# A helical minibinder against the Smc protein of Planctomycetia

The starting design was a 67-residue minibinder, two helices joined by a short loop, lying along a mostly helical stretch of the chromosome partition protein Smc from Planctomycetia. Every structure and effect described here came from computing and comparing predicted interfaces, and none was measured.

Target sequence: MTSTKYSISAASRITGKSRATIARHLKASKLSFELDNEGNKQIDASELMRVYGDACDFLLEERRGKGSDTQRSETSPSPNDAALDAVREQLIDQYKAQVEHLQQALEKAQDGQNRVTLLLEQKSSEPNDWQTSLDAMGKSIANQTEAQIKELRDGHDREIKQLKRALHQERSKSLWQKLIGR

Starting binder sequence: QSPAERKRRRKETLKAEIKARLILLKHINKLLKNPKKATKKDRKEAIRALRNYQKARRDHLEAQKEV

This is the structural model for those sequences.
Amino acid sequence: MTSTKYSISAASRITGKSRATIARHLKASKLSFELDNEGNKQIDASELMRVYGDACDFLLEERRGKGSDTQRSETSPSPNDAALDAVREQLIDQYKAQVEHLQQALEKAQDGQNRVTLLLEQKSSEPNDWQTSLDAMGKSIANQTEAQIKELRDGHDREIKQLKRALHQERSKSLWQKLIGR
Amino acid sequence: QSPAERKRRRKETLKAEIKARLILLKHINKLLKNPKKATKKDRKEAIRALRNYQKARRDHLEAQKEV
């Protein structure tokens, strides 16, 4: 079985779970681990995928590690290199499938919208021809609006936190300057 | 493209999509309120709102890809 091992911190980044959650699952034996030579817990990629499934983003962790200054100068691949390549290929395939699914869903929605447009353009089309399709489209669009408003609100909240942090830093500087007596 | 510029563009395109969606929903609801009395003008306005929404959605999706 091909495997790549991760620390608790890396597993937290891959799964999106807190380190405390992962530690609790290790203690409860829901998630298996091995000890490295330093005595640090290492969690197999296959175990992370088995337990956390679709939440795992191994590609993000690979990009972070690949941004190191490591030169690609190996004369021959080791068995661990073959295992890493296999996991990387599996993750790429999963990402491609997700992208294709999203693209097909977008195409289907566009096709439905285009069909409604054609029905509305026809002078002789009856309300029954377009009414059901228009109602379904309207309901779908209304449901999506709540998710997009949440996204916008979250962006504002992050910006507000940044401004509050900057204000706190400026107020701390002013207090510091006042304390020093200039 | 700084991170701040990408974030601003995502927010601007999201706002434009939401606005276009609300306008589209208004025209859809007008057609559904009295389907048998829907005029050719009412249909053309709904089609224009749908096309504007489709463009705003594409613009926002493109802004998301540049993250």
């Amino acid at each position: 079985m091909t495997s790549t091992k991760y620390s608790i911190s890396a597993a937290s980044r891959i799964t999106g779970k807190s380190r405390a959650t992962i530690a609790r699952h290790l203690k409860a034996s829901k998630l298996s681990f091995e000890l490295d030579n330093e005595g640090n817990k290492q969690i197999d990629a296959s175990e992370l995928m088995r337990v956390y499934g679709d939440a795992c983003d191994f590609l993000l962790e690979e990009r972070r590690g690949k941004g190191s200054d490591t030169q690609r100068s190996e004369t021959s691949p080791s068995p661990n290199d073959a295992a890493l390549d296999a996991v990387r290929e599996q993750l790429i395939d999963q990402y491609k499938a997700q992208v294709e699914h999203l693209q097909q869903a977008l195409e289907k929605a566009q096709d439905g919208q285009n069909r409604v447009t054609l029905l509305l353009e026809q002078k002789s089309s009856e309300p029954n021809d377009w009414q059901t399709s228009l109602d379904a489209m309207g309901k779908s669009i209304a449901n999506q609006t709540e998710a997009q408003i949440k996204e916008l609100r979250d962006g504002h909240d992050r910006e507000i936190k940044q401004l509050k942090r900057a204000l706190h830093q400026e107020r701390s500087k002013s207090l510091w300057q006042k304390l020093i007596g200039r | 493209q700084s991170p701040a510029e990408r974030k601003r563009r995502r927010k601007e395109t999201l706002k434009a999509e939401i606005k276009a969606r609300l306008i589209l929903l208004k025209h859809i609801n007008k057609l559904l309120k009295n389907p048998k009395k829907a005029t050719k003008k009412d249909r053309k306005e709904a089609i224009r709102a749908l096309r504007n929404y489709q463009k705003a959605r594409r613009d926002h999706l493109e802004a998301q890809k540049e993250v």

The binder's first helix ran along the target from L152 back to W130, presenting its own L14, I18, R21, L24, L25, I28, L31 and L32. In the loop, binder P35 and A38 rested against target W130. The second helix, from binder R43 to L61, then followed the target from the turn around Q122 back to L106. Each candidate was made from the best design so far, called the template, and compared with it.

## The first helix

The first candidate, K11->I/E17->Q, left computed binding about the same. Binder K11 had only grazed target E159, and the isoleucine found no lasting partner. Binder E17 had made no steady contact, whereas the glutamine hydrogen-bonded to target Q148. The new bond brought no net gain in this pairing, so the starting design remained the template.

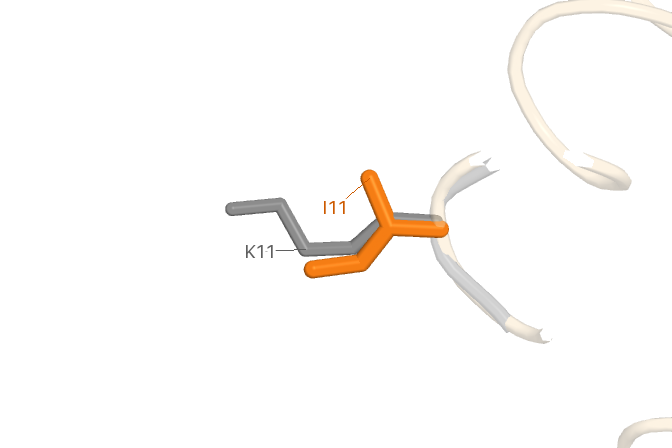
K11->I, with the old binder laid onto the new pose, the old side chain in gray and the new one in orange; target residues, blue in close-ups, are too distant to be drawn here. The close-ups each come from a single predicted structure, whose polar contacts are dashed; the text goes by what most predictions agree on, which may be fewer bonds.

R21->Y was computed to be unfavorable. The arginine had laid its long stem against target I141 and T145 and hydrogen-bonded to target Q148. With tyrosine there, the binder could not be placed with confidence, which left no new contacts to interpret. A plausible reading is that a rigid ring fitted poorly where a flexible chain could bend along the target helix.

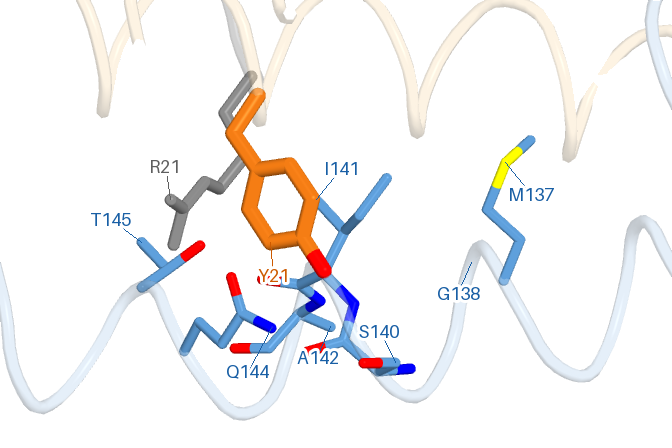
R21->Y, laid onto the earlier design's pose, with target M137, I141, Q144 and T145 among the residues drawn.

Computed binding also went down with L24->F. The leucine had rested on target I141, and the phenylalanine variant had no reliable placement. Both side chains are hydrophobic, so the difficulty probably lay in the size and flat shape of the ring.

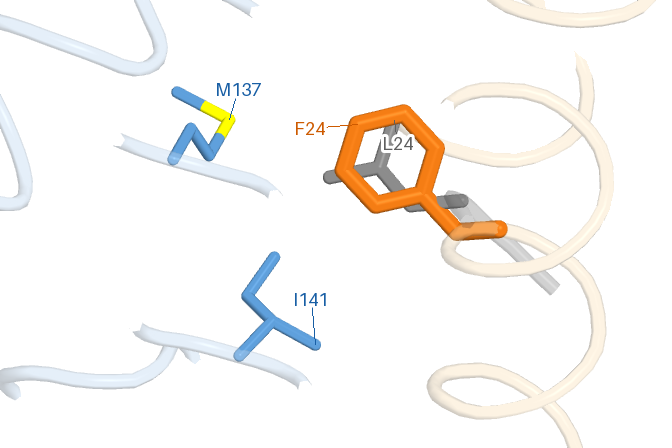
L24->F beside target M137 and I141.

The pair L31->V/L32->H was computed to be unfavorable. Binder L31 had sat among target L120, W130 and L134, and binder L32 against target Q131, L134 and D135. After the edits, the arrangement of the complex was uncertain. Valine has less reach than leucine and histidine is more polar, so either could have disturbed this largely hydrophobic patch, but their effects could not be separated.

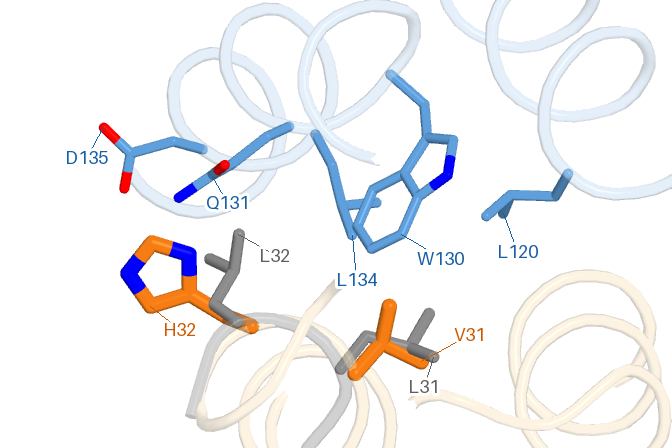
L31->V/L32->H, laid onto the earlier design's pose, with target L120, W130, Q131, L134 and D135.

## The target's turn and its flanking helices

With R43->N/R58->L, computed binding went down. Binder R43 had leaned on target L120 and hydrogen-bonded to the backbone of target Q122 and S125, as well as to the S125 side chain. Binder R58 had only brushed target Q110. No trustworthy pose emerged for the variant. Asparagine may have been too short to reach the turn, although the leucine could also have contributed.

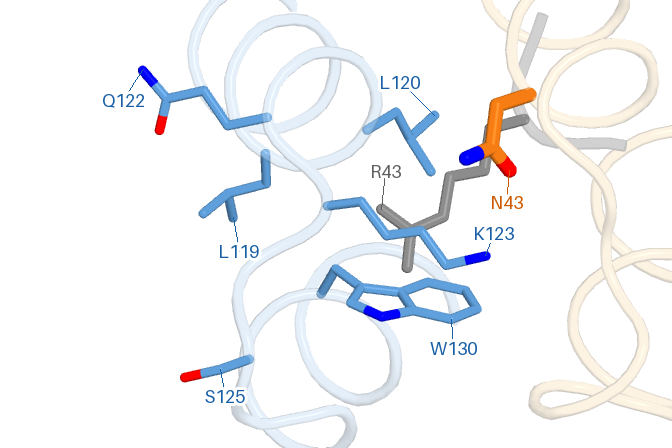
R43->N with target L119, L120, Q122, K123, S125 and W130.

With L25->K/I47->S, computed binding went up, and this candidate became the template. Binder L25 had touched target G138, I141 and A142, of which the lysine kept I141. Binder I47 had lain across target T117, L120 and E121, whereas the serine sat against E121 and hydrogen-bonded to it. Nearby, binder R43 lost its bond to the target S125 side chain and gained one to the L120 backbone, while binder L50 and R51 settled against target V116 and T117, respectively.

A small hydroxyl is a natural partner for a glutamate, and it may have let the second helix seat more comfortably. The edits came together, though, so neither could be given the credit alone.

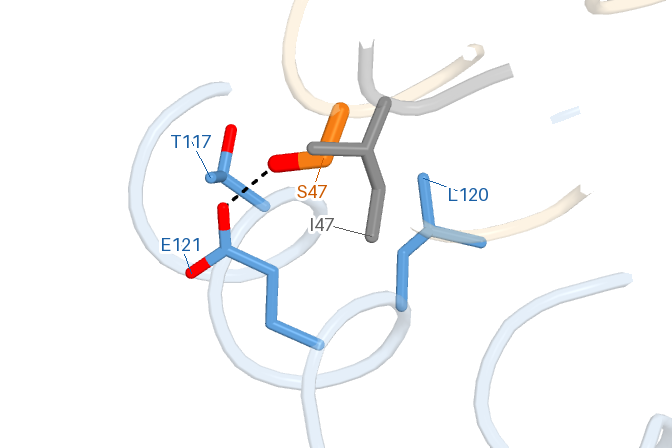
I47->S beside target T117, L120 and E121.

## Along the target helix from L134 to E159

K15->V was computed to be unfavorable against the new template. The lysine had lain against target L152, but the valine held no steady contact, and the salt bridge between binder K11 and target E159 disappeared too. Lysine's long hydrocarbon stem can serve as a packing surface, and the short, branched valine apparently could not stand in for it.

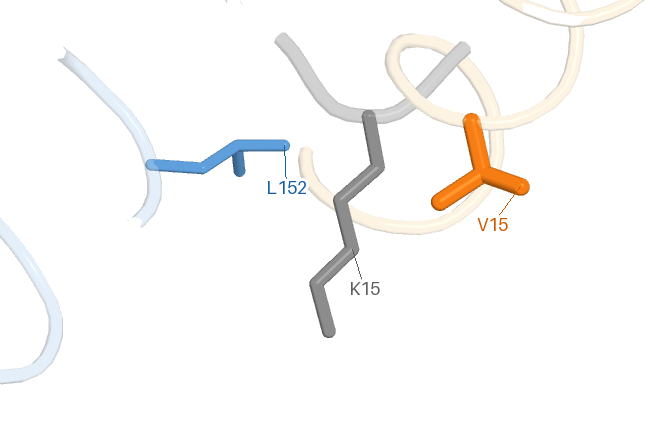
K15->V beside target L152.

Computed binding went down sharply with R21->W. The arginine in the template still contacted target I141, T145 and Q148, while the tryptophan variant could not be positioned reliably. Together with the tyrosine result, this suggested that there was little room for a bulky ring between the helices at this point.

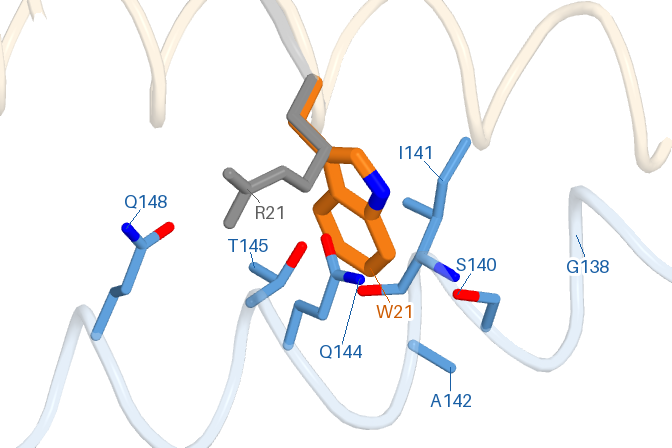
R21->W, laid onto the earlier design's pose, with target residues including I141, Q144, T145 and Q148.

I28->M was computed to be strongly unfavorable. The isoleucine had fitted against target L134, M137 and G138, and with methionine the binding geometry became uncertain. A glycine leaves a shallow hollow on a helix surface. The compact isoleucine probably filled the one at target G138 better than a longer, more mobile side chain could.

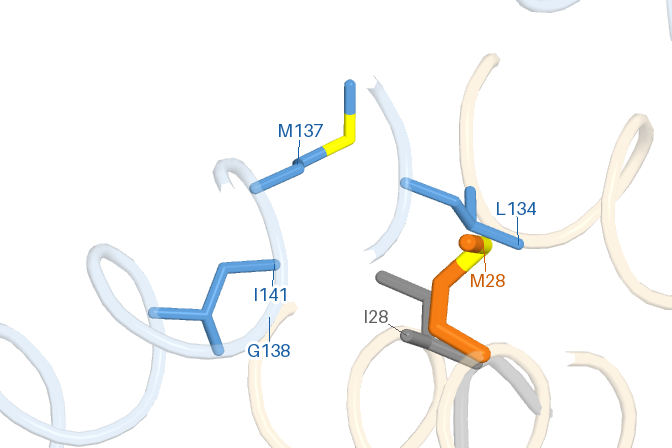
I28->M, laid onto the earlier design's pose, with target L134, M137, G138 and I141.

## Around target W130

R43->H sent computed binding a long way down. In the template, the arginine had hydrogen-bonded to the backbone of target L120, Q122 and K123 while lying against L120, S125 and W130. The histidine variant gave no dependable pose. Arginine can offer hydrogen bonds in several directions from the end of a long arm, which suits the exposed backbone of a turn. Histidine, like asparagine, lacks that reach, and this time the edit stood alone.

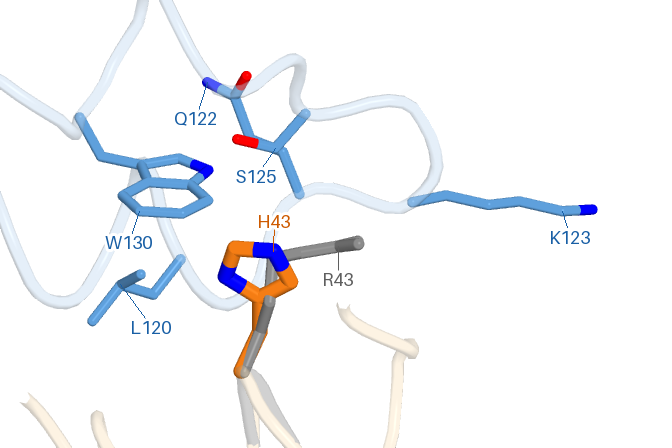
R43->H, laid onto the earlier design's pose, with target L120, Q122, K123, S125 and W130.

In the binder's loop, A38->W was computed to be very unfavorable. The alanine's methyl group had been tucked against target W130, and the variant's position on the target was unresolved. Most likely, a spot that suited a methyl group could not take an indole without displacing the loop.

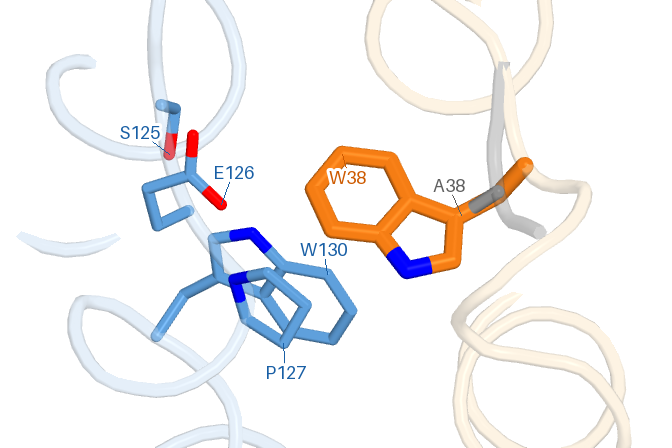
A38->W, laid onto the earlier design's pose, with target S125, E126, P127 and W130.

## The edge near target L152 and E159

For K11->Y, computed binding went down steeply. The lysine had formed a salt bridge with target E159 in this template, and the tyrosine variant had no convincing placement. Losing the charge pair may have mattered, but isoleucine had been tolerated here alongside E17->Q in the starting design, where the lysine hardly reached the target. The ring itself or the different background may therefore have played a part, and the contacts did not explain the size of the drop.

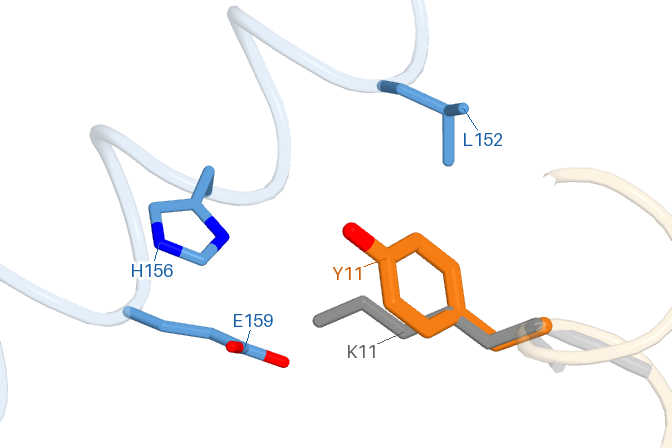
K11->Y, laid onto the earlier design's pose, with target L152, H156 and E159.

K15->F was computed to be unfavorable. The phenylalanine only skimmed target L152, where the lysine had made steady contact. Binder K7 gained a salt bridge to target E159 and binder R21 a hydrogen bond to target T145, yet these did not compensate. As with valine, a more hydrophobic residue made poorer contact, which suggested that lysine's length and flexibility were what counted.

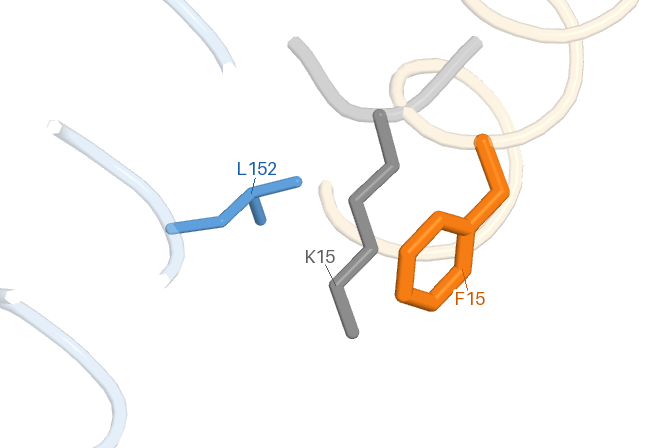
K15->F beside target L152.

## The second helix

Computed binding went far down with R51->Y. The arginine had rested on target T117 and formed a salt bridge with target E121, and the variant could not be confidently seated. Tyrosine carries no positive charge, so loss of the pairing with that glutamate was the simplest explanation, although a poorly fitting ring was also possible.

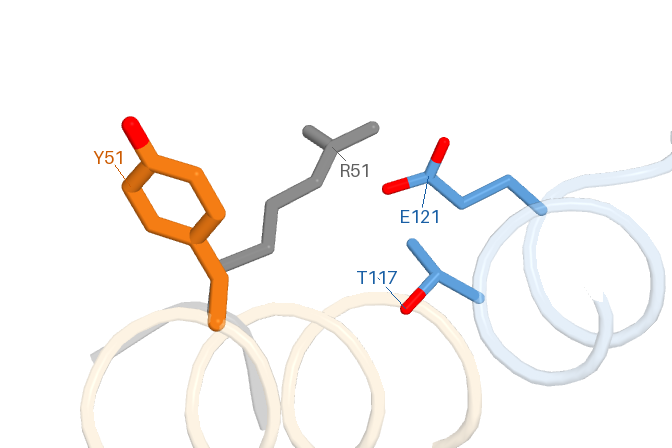
R51->Y, laid onto the earlier design's pose, with target T117 and E121.

R57->Q was computed to be favorable and was carried forward into the template. The arginine had made only glancing contact with target L106, whereas the glutamine sat against it and hydrogen-bonded to target Q110. Binder Q54 also gained packing and a backbone hydrogen bond with target Q110, and binder Q64 gained a backbone hydrogen bond with target Y95. In exchange, binder L50, R51 and Q54 gave up packing against target V116, T117 and Q113, respectively.

Amides can both donate and accept hydrogen bonds, which suits this glutamine-rich part of the target. The shorter, neutral side chain seemed to shift the helix's grip toward its far end.

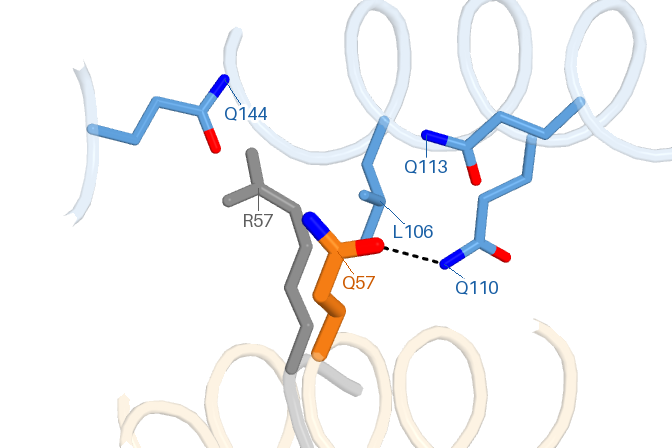
R57->Q with target L106, Q110, Q113 and Q144.

The candidate carrying L50->S/R58->S was computed to be unfavorable. Binder L50 had spanned target Q113 and M137, and the serine hydrogen-bonded to target T117 instead. At binder position 58, serine bonded to target Q110 as the arginine had. Binder R51 gained packing against target T117, and binder Y53 and Q54 against target Q113, but the hydrogen bonds from binder Q54 to target Q113 and from binder Q57 to target Q110 were lost. Removing a hydrophobic link between the two target helices was a plausible cost, though neither edit was tested alone.

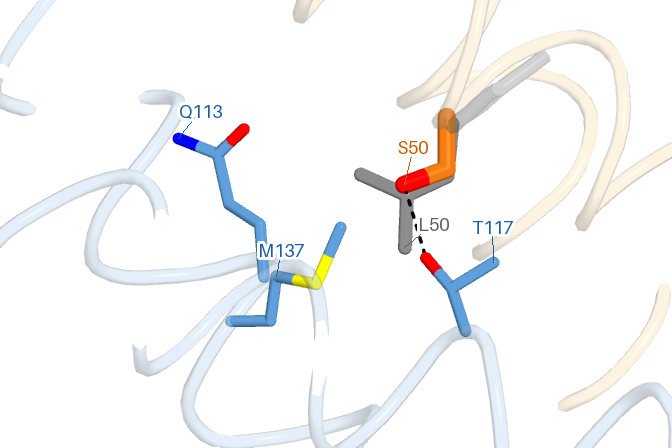
L50->S with target Q113, T117 and M137.

## Opposite target I141 and T145

With R21->G, computed binding went up, and the edit was kept. The arginine had lain against target I141, Q144, T145 and Q148, hydrogen-bonding to T145 and Q148, while the glycine scarcely met I141 and T145. Binder Y53 also lost a hydrogen bond to target Q144. New packing appeared along the first helix, however: binder K11 against target L152, binder L22 against target T145, and binder K25 against target A142.

Glycine usually costs a helix some stability, but here removing the side chain may have let its neighbors lie closer to the target. That reading also fitted the tyrosine and tryptophan results, since room at this position seemed to be worth more than the arginine's own contacts.

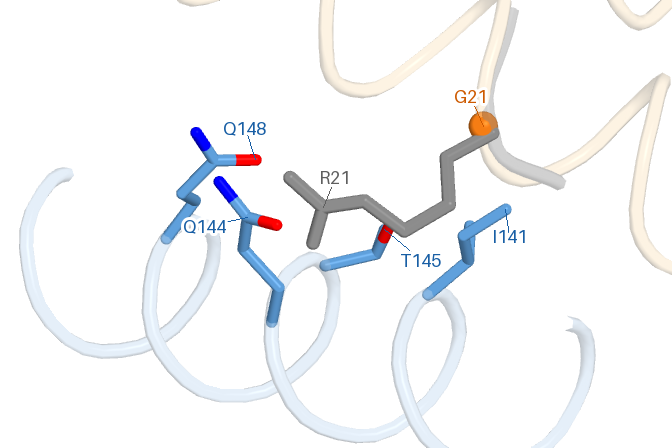
R21->G with target I141, Q144, T145 and Q148.

## The whole interface

The best design carried R21->G/L25->K/I47->S/R57->Q. Its computed binding was far above that of the starting design, and its interface was predicted with confidence.

Final binder sequence: QSPAERKRRRKETLKAEIKAGLILKKHINKLLKNPKKATKKDRKEASRALRNYQKAQRDHLEAQKEV

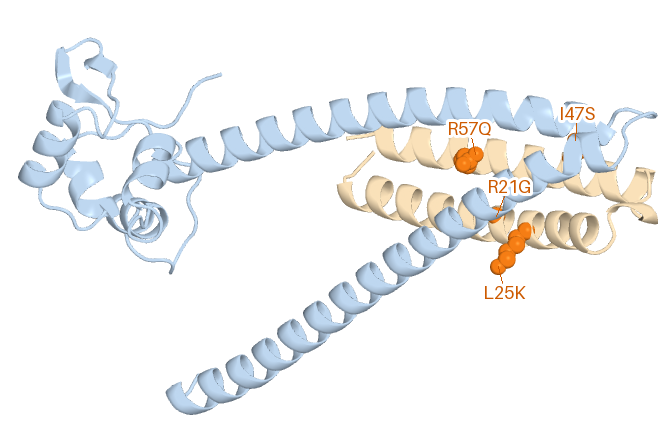
The whole final complex, with the target in pale blue, the binder in pale orange and the side chains that differ from the start as orange spheres.

The predictions favored a first helix that lay close to the target, with aliphatic side chains at binder L24, I28, L31 and L32 covering the target from W130 to I141. They favored very little bulk at binder position 21, where glycine did best, and a small residue at binder position 38 against target W130. At the edge, flexible lysines at binder positions 11 and 15 suited target E159 and L152, alongside packing from binder L14 and I18, which were never varied.

On the second helix, the predictions favored mostly polar partners. Binder R43 reached the backbone of the target's turn, binder R51 paired with target E121, and binder Q57 met target L106 and Q110. Binder S47, also bonded to target E121, was supported only together with binder K25, and the case for a hydrophobic binder L50 against target M137 likewise rested on a paired edit.

The changes to avoid, on these predictions, were shortening binder R43, exchanging binder I28 for methionine, and putting aromatic rings at binder positions 11, 15, 21, 24, 38 or 51. Against this target, modelled binding appeared to depend more on close fit and well-placed polar groups than on added hydrophobic bulk.